Engineer: The target is 2'-deoxynucleoside 5'-phosphate N-hydrolase 1: MKIYVCHSSGFDFRKELYEPIRNSFLNTKHEFIFPHEKSNEVFNSKEVIPTCDLVIAEISYPSTGLGIELGWANKDKKRIVLIYRKGSKVSRSLRIVSNDFTEYSNEKDLIKKLESALK

The starting nanobody, numbered sequentially, is: QVQLVESGGGLVQAGGSLRLSCAASGFTDDSYAMAWYRQAPGKEREWVAAIAMLTGLTKYADSVKGRFTISRDNAKNTVYLQMNSLKPEDTAVYYCYVRMGGAYWGQGTQVTVSA

Computed backbone of the complex, before any changes:
């Protein structure tokens, strides 16, 4: 699958989200699109999201940009998987865009949860 | 320029063993995973096994669990596939695979398991 990954910039997403996925078997099964892997500049997610099969959103940290991207993905009727770190306070209003809420506790559990969700 | 070179394929009787190698070059980043795929005649490519190069964590397709073992040698950027208890249905071209900005495939090595 071609999978767009969106998130806030409020955490070390390269180390905590991108790197675990790239260094996992999931990276050998799917094509992940990471908007800020090489740059912090604005990514044209509006043009990219329609080309993807699925959207993963890390929602532990709220942001306006994340909300906009989720709005676009929902409008395009993309399947959206919402993931969040154990103990984070997530907005329940996001059920408007997806019923798929998946909690993870650490890097190893993140990969395990994503494997299950991407079946 | 990423290059993948497979070796170790051949003909073997059912119940036998074979060891495949895949040497990778042209990388400057070592945070990646490598996989083996296989393709039997007239069928789609099938994911077989993968290994994370930094951590050594492995994953297997259900059809090969307990019979196949993937391993790595980070000093050589090489992965191996030890195939034991081979069955005729394991007959396929075996491909080494990595994704680093794009999909990269080796040329493939033929494995044939006779009854």
């Amino acid at each position: 699958m071609k999978i767009y990954v969106c998130h806030s910039s409020g955490f070390d997403f390269r180390k905590e989200l991108y790197e675990p996925i790239r260094n996992s078997f999931l990276n050998t099964k799917h094509e992940f699109i990471f908007p800020h892997e090489k740059s912090n500049e604005v990514f044209n997610s509006k043009e990219v999201i329609p080309t993807c099969d699925l959207v993963i959103a890390e929602i532990s940290y709220p942001s306006t940009g994340l909300g906009i991207e989720l709005g676009w993905a929902n409008k395009d009727k993309k399947r959206i998987v919402l993931i969040y770190r154990k103990g984070s306070k997530v907005s329940r209003s996001l059920r408007i865009v997806s019923n798929d809420f998946t909690e993870y506790s650490n890097e190893k559990d993140l990969i395990k949860k994503l494997e299950s969700a991407l079946k | 320029q990423v290059q993948l070179v497979e070796s170790g394929g051949g003909l073997v009787q059912a119940g036998g063993s074979l060891r495949l190698s895949c040497a990778a070059s042209g990388f400057t980043d070592d945070s990646y995973a490598m996989a083996w795929y296989r393709q039997a005649p007239g069928k789609e490519r099938e994911w077989v096994a993968a290994i994370a190069m930094l951590t050594g964590l492995t994953k297997y397709a259900d059809s090969v669990k307990g019979r196949f073992t993937i391993s790595r040698d980070n000093a050589k950027n090489t992965v191996y596939l030890q195939m034991n208890s081979l069955k005729p249905e394991d007959t396929a071209v075996y491909y080494c695979y990595v994704r680093m900005g794009g999909a990269y495939w080796g040329q493939g090595t033929q494995v044939t398991v006779s009854a």

Analyst: All structures and outcomes here are computational predictions, not measurements.

Engineer: Characterise the effect of Y32F with T55I on binding.

Analyst: Predicted binding suffers badly. In the starting design, our baseline, binder Tyr32 in CDR1 grazes target Arg22 and Asn23, and Thr55 in CDR2 grazes Asn23. Both edits remove a hydroxyl, and the variant has no reliable pose. Such light contacts don't explain the loss.

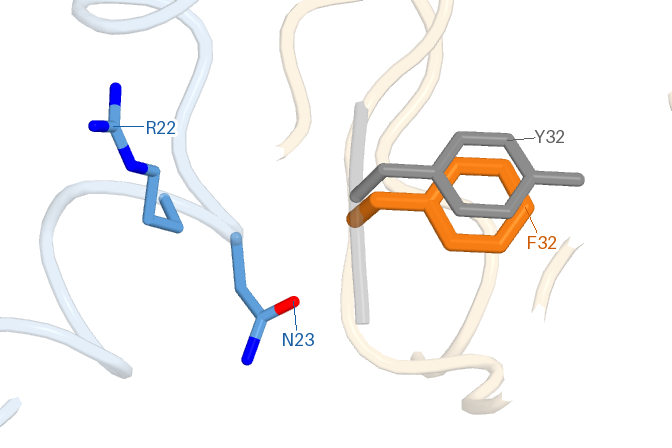
Y32F near target Arg22 and Asn23, with the old side chain gray, the new one orange and target residues blue. Dashes in these pictures mark polar contacts in a single prediction; the discussion ignores those that don't recur across predictions.

Engineer: Could you tell me how binding shifts, if at all, with Y32L and L54H?

Analyst: It shifts far downward in the prediction, with no dependable placement. The binder gives up the Tyr32 ring and the CDR2 leucine that rests against target Asn23. Either could matter.

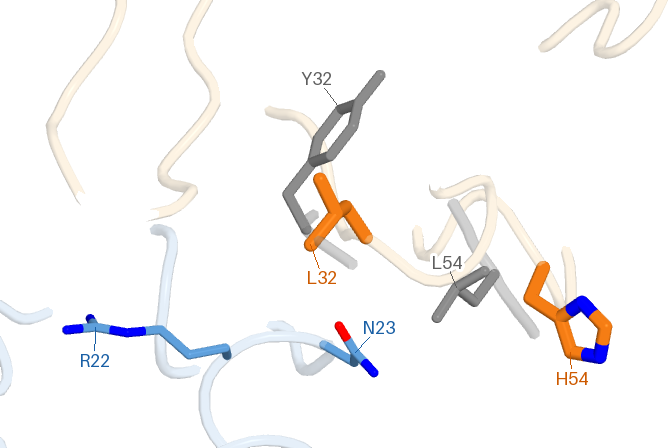
Y32L and L54H with target Arg22 and Asn23.

Engineer: Gain, loss or no change from L54R with G101Q?

Analyst: A predicted gain, and this becomes the baseline. Binder Arg54 trades leucine's contact with target Asn23 for a salt bridge to Glu107. In CDR3, Gln101 reaches target Lys38, where glycine had no lasting contact. Longer polar side chains plausibly suit these charged neighbours, though the credit can't be divided.

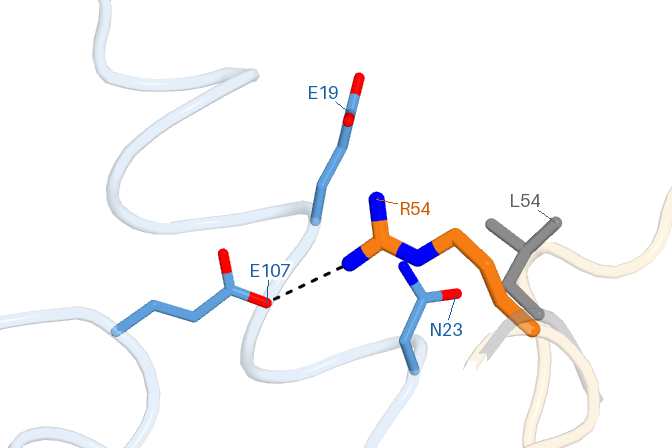
L54R with target Glu19, Asn23 and Glu107.

Engineer: What is the effect of R54H?

Analyst: Predicted binding suffers, so Arg54 stays. Histidine loses the bridge to target Glu107 and finds no steady partner, probably because it is shorter and mostly uncharged. A new contact between binder Arg99 and target Asn27 doesn't make up for it.

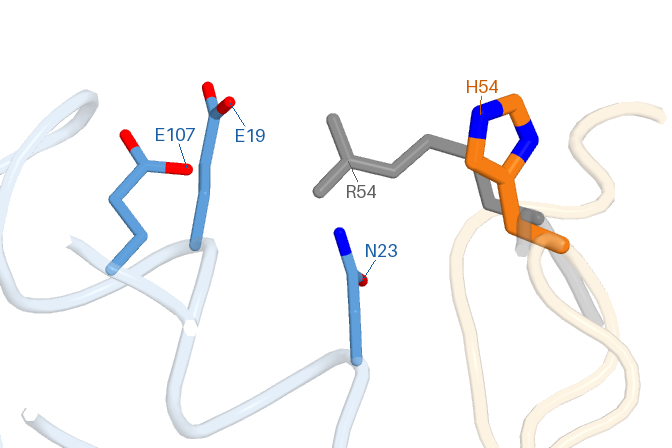
R54H with target Glu19, Asn23 and Glu107.

Engineer: How does binding shift with R54Q and R99P?

Analyst: Sharply downward, as modelled. Binder Gln54 loses the bridge to target Glu107. In CDR3, Arg99 has a backbone hydrogen bond with target Asn27 and lies against Glu31, whereas proline only rests against Asn27 and Thr28. The pose moves, bringing binder Tyr32 against target Arg22 and Asn23, and binder Lys59 near the like-charged target Lys29.

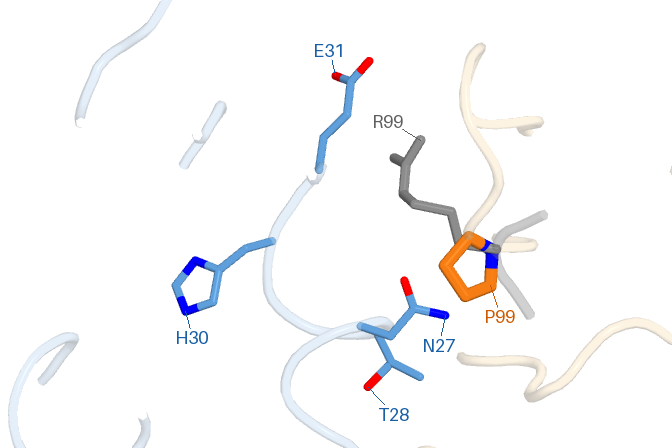
R99P with target Asn27, Thr28, His30 and Glu31.

Engineer: Gain, loss or no change from Y97R with R99K?

Analyst: A large predicted loss, with no trustworthy pose. In the baseline, CDR3's Tyr97 covers target Thr28 while Arg99 meets Asn27 and Glu31. Replacing an aromatic surface with a charge may be costly, but the lysine could also be responsible.

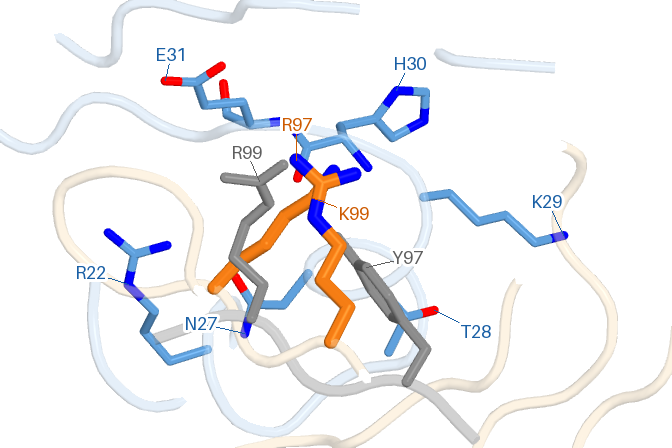
Y97R and R99K with target Asn27, Thr28, Glu31 and neighbours.

Engineer: Characterise the effect of D29F.

Analyst: Predicted binding improves, and Phe29 joins the baseline. Neither side chain at this CDR1 position has a steady target contact. However, binder Ser31 gains a backbone hydrogen bond with target Asn23, Met100 gains one with target Arg22, and Tyr32 settles against Arg22. I infer that phenylalanine helps indirectly, perhaps by reshaping the loop.

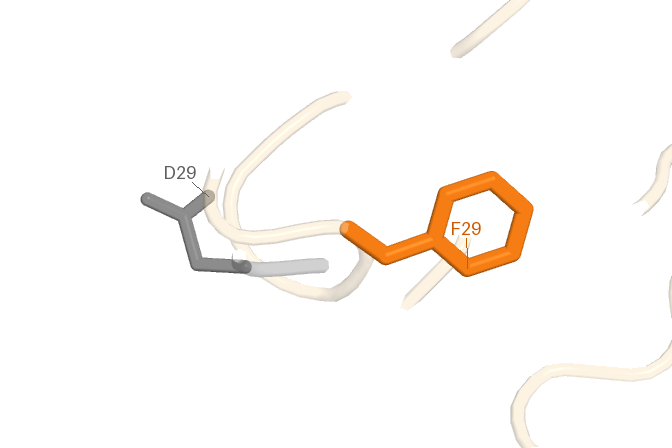
D29F, with no target residue close enough to draw.

Engineer: Which way does binding shift, if at all, with A33D and R54Q?

Analyst: Far downward in the prediction, leaving no credible pose. CDR1's Ala33 sits against target Ser24 and bonds backbone to backbone with Arg22, so a charged aspartate may fit poorly there. Glutamine also removes the charge with which binder Arg54, now touching target Asn23 too, pairs with Glu107.

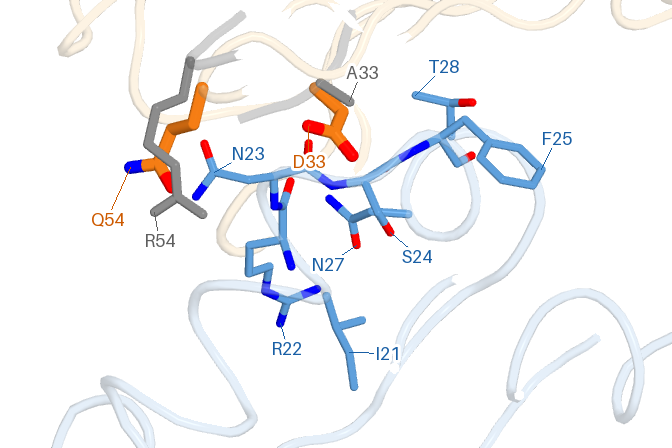
A33D and R54Q laid onto the baseline pose, with target Arg22, Asn23, Ser24 and neighbours.

Engineer: Gain, loss or no change from D30Q?

Analyst: No real change is predicted, so the baseline keeps Asp30. Both side chains at this CDR1 position only brush target Asn23, which suggests the charge contributes little.

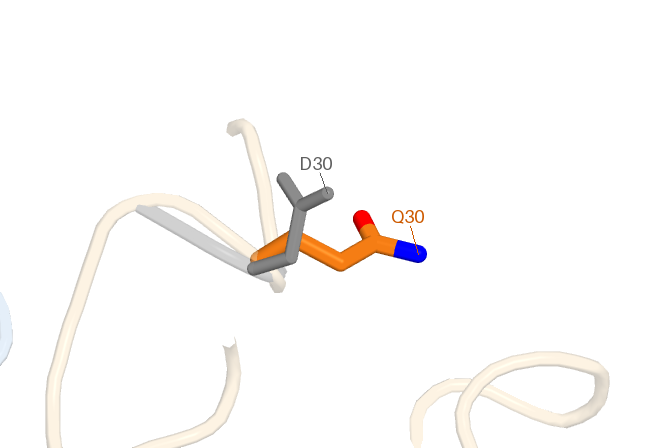
D30Q, with no target residue close enough to draw.

Engineer: Describe the effect of Y32H with R99K.

Analyst: Predicted binding suffers heavily. Binder His32 only skims target Arg22 and Asn23, where tyrosine lay against Arg22. Lys99 keeps the backbone bond with target Asn27 but loses Glu31 and approaches the like-charged Arg22. Binder Trp47 gains contact with target Phe25, yet the backbone bonds from binder Ser31, Ala33 and Met100 to target Asn23 and Arg22 disappear. Weaker packing and repulsion may both contribute.

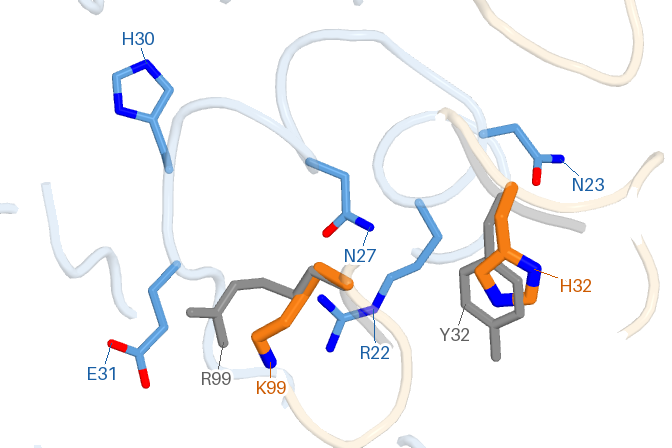
Y32H and R99K with target Arg22, Asn23, Asn27 and Glu31.

Engineer: Can you tell me how binding shifts with A50Q?

Analyst: The predicted shift is steeply downward, with no convincing pose. CDR2's Ala50 nestles against Phe25 and Thr28 on a target helix, and glutamine is probably too large for that space.

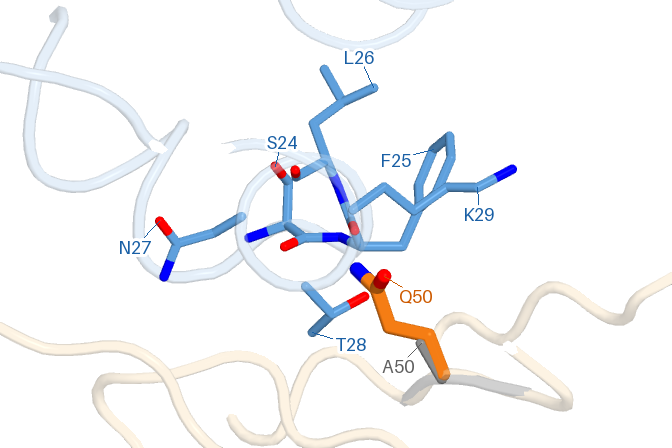
A50Q laid onto the baseline pose, with target Phe25, Thr28 and neighbours.

Engineer: Gain, loss or no change from D30Y?

Analyst: Essentially no predicted change, and Asp30 stays. Tyrosine, like aspartate and glutamine, hardly reaches target Asn23, so this binder position seems tolerant.

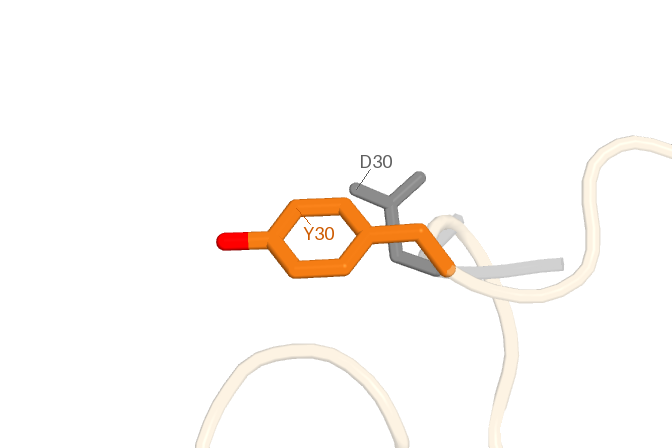
D30Y, with no target residue close enough to draw.

Engineer: Characterise the effect of S31Y with K59Y.

Analyst: Predicted binding is about unaltered, so neither is kept. In CDR1, Tyr31 retains a backbone bond with target Asn23 and adds contact with Glu19 and Arg22. In CDR2, Tyr59 still lies against target Phe25 but lacks lysine's salt bridge to Glu115. The effects may cancel, or both may be small.

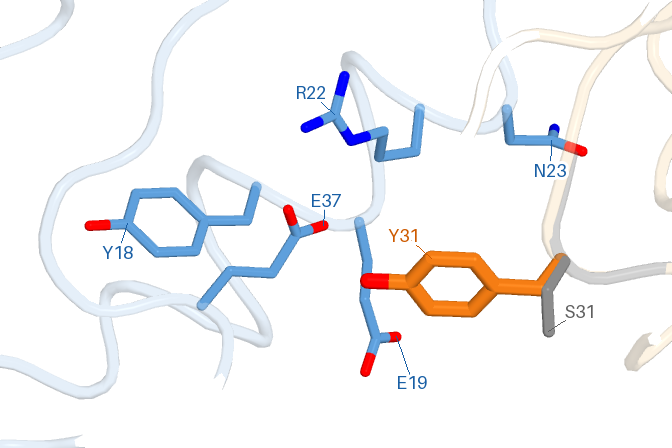
S31Y with target Glu19, Arg22, Asn23 and neighbours.

Engineer: How does binding shift, if at all, with A50T?

Analyst: It drops a long way in the prediction. Binder Thr50 keeps alanine's contacts with target Phe25 and Thr28 and adds a hydrogen bond to Thr28, but framework Trp47 loses its own bond to that residue. Together with glutamine's result, this suggests there is little room beyond a methyl group.

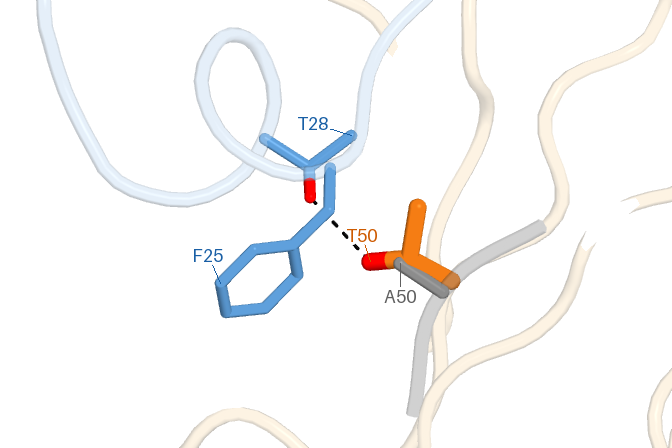
A50T with target Phe25 and Thr28.

Engineer: Gain, loss or no change from Y32D with R54N?

Analyst: A large predicted loss, and the binder can't be placed reliably. It gives up both the ring against target Arg22 and the arginine that touches Asn23 and bridges to Glu107. The shorter replacements probably can't fill those roles, though their effects aren't separable.

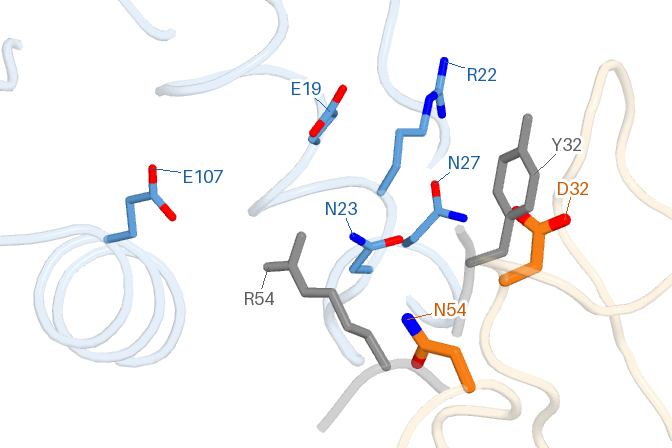
Y32D and R54N with target Glu19, Arg22, Asn23, Asn27 and Glu107.

Engineer: What effect do A52N and M53I have?

Analyst: Predicted binding improves, and both enter the baseline. In CDR2, Ala52 only grazes target Asn23, while asparagine presses against it and hydrogen bonds to its backbone. Neither Met53 nor Ile53 has a steady target contact. Binder Ala33 also gains contact with Asn23, although Ser31 loses its bond there and Arg54 leaves target Asn23 and Glu107. The new amide is a plausible cause, but isoleucine may help indirectly.

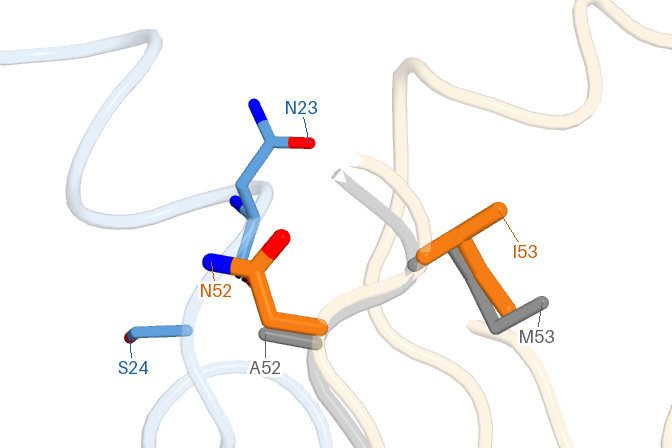
A52N and M53I with target Asn23 and Ser24.

Engineer: And how does binding shift with K59E?

Analyst: It hardly shifts in the prediction, so Lys59 stays. Binder Glu59 still rests against target Phe25, while the salt bridge to Glu115 becomes a meeting of like charges. That bridge apparently matters little, consistent with the Tyr59 variant.

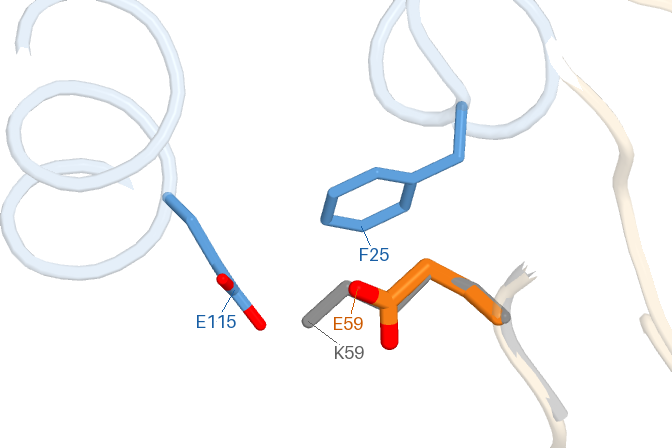
K59E with target Phe25 and Glu115.

Engineer: Which design is best overall?

Analyst: The one carrying D29F, A52N, M53I, L54R and G101Q. It has a confidently modelled interface and is predicted to bind far better than the start: QVQLVESGGGLVQAGGSLRLSCAASGFTFDSYAMAWYRQAPGKEREWVAAINIRTGLTKYADSVKGRFTISRDNAKNTVYLQMNSLKPEDTAVYYCYVRMQGAYWGQGTQVTVSA

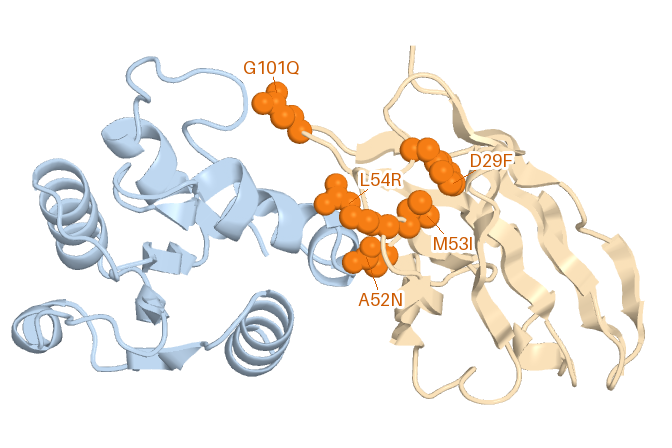
The final complex, with the target pale blue, the binder pale orange and side chains that differ from the start as orange spheres.

Engineer: What does this target want from a binder?

Analyst: The predictions favor a close fit along the target's largely helical stretch from Arg22 to Lys29. Target Thr28 is surrounded by binder Ala35, Ala50 and the aromatic Tyr37, Trp47 and Tyr97, with Trp47 hydrogen bonding to it and Tyr37 to its backbone. Target Arg22 takes backbone bonds from binder Ala33 and Met100, and Asn23 accommodates the amide of binder Asn52.

On the binder, they favor a long positive side chain at 54, where arginine pairs with target Glu107 or, in the final design, Glu19. Phe29 appears to help indirectly, and Gln101 reaches target Lys38. Tyr32 against target Arg22, Arg99 against Glu31, Tyr97 and the small Ala33 look worth keeping, although each is changed only alongside another edit. Binder position 30 is tolerant, as is 59, where every side chain tried still touches target Phe25.

Above all, the predictions argue against enlarging binder Ala50, even when that adds a hydrogen bond, and against giving up Arg54.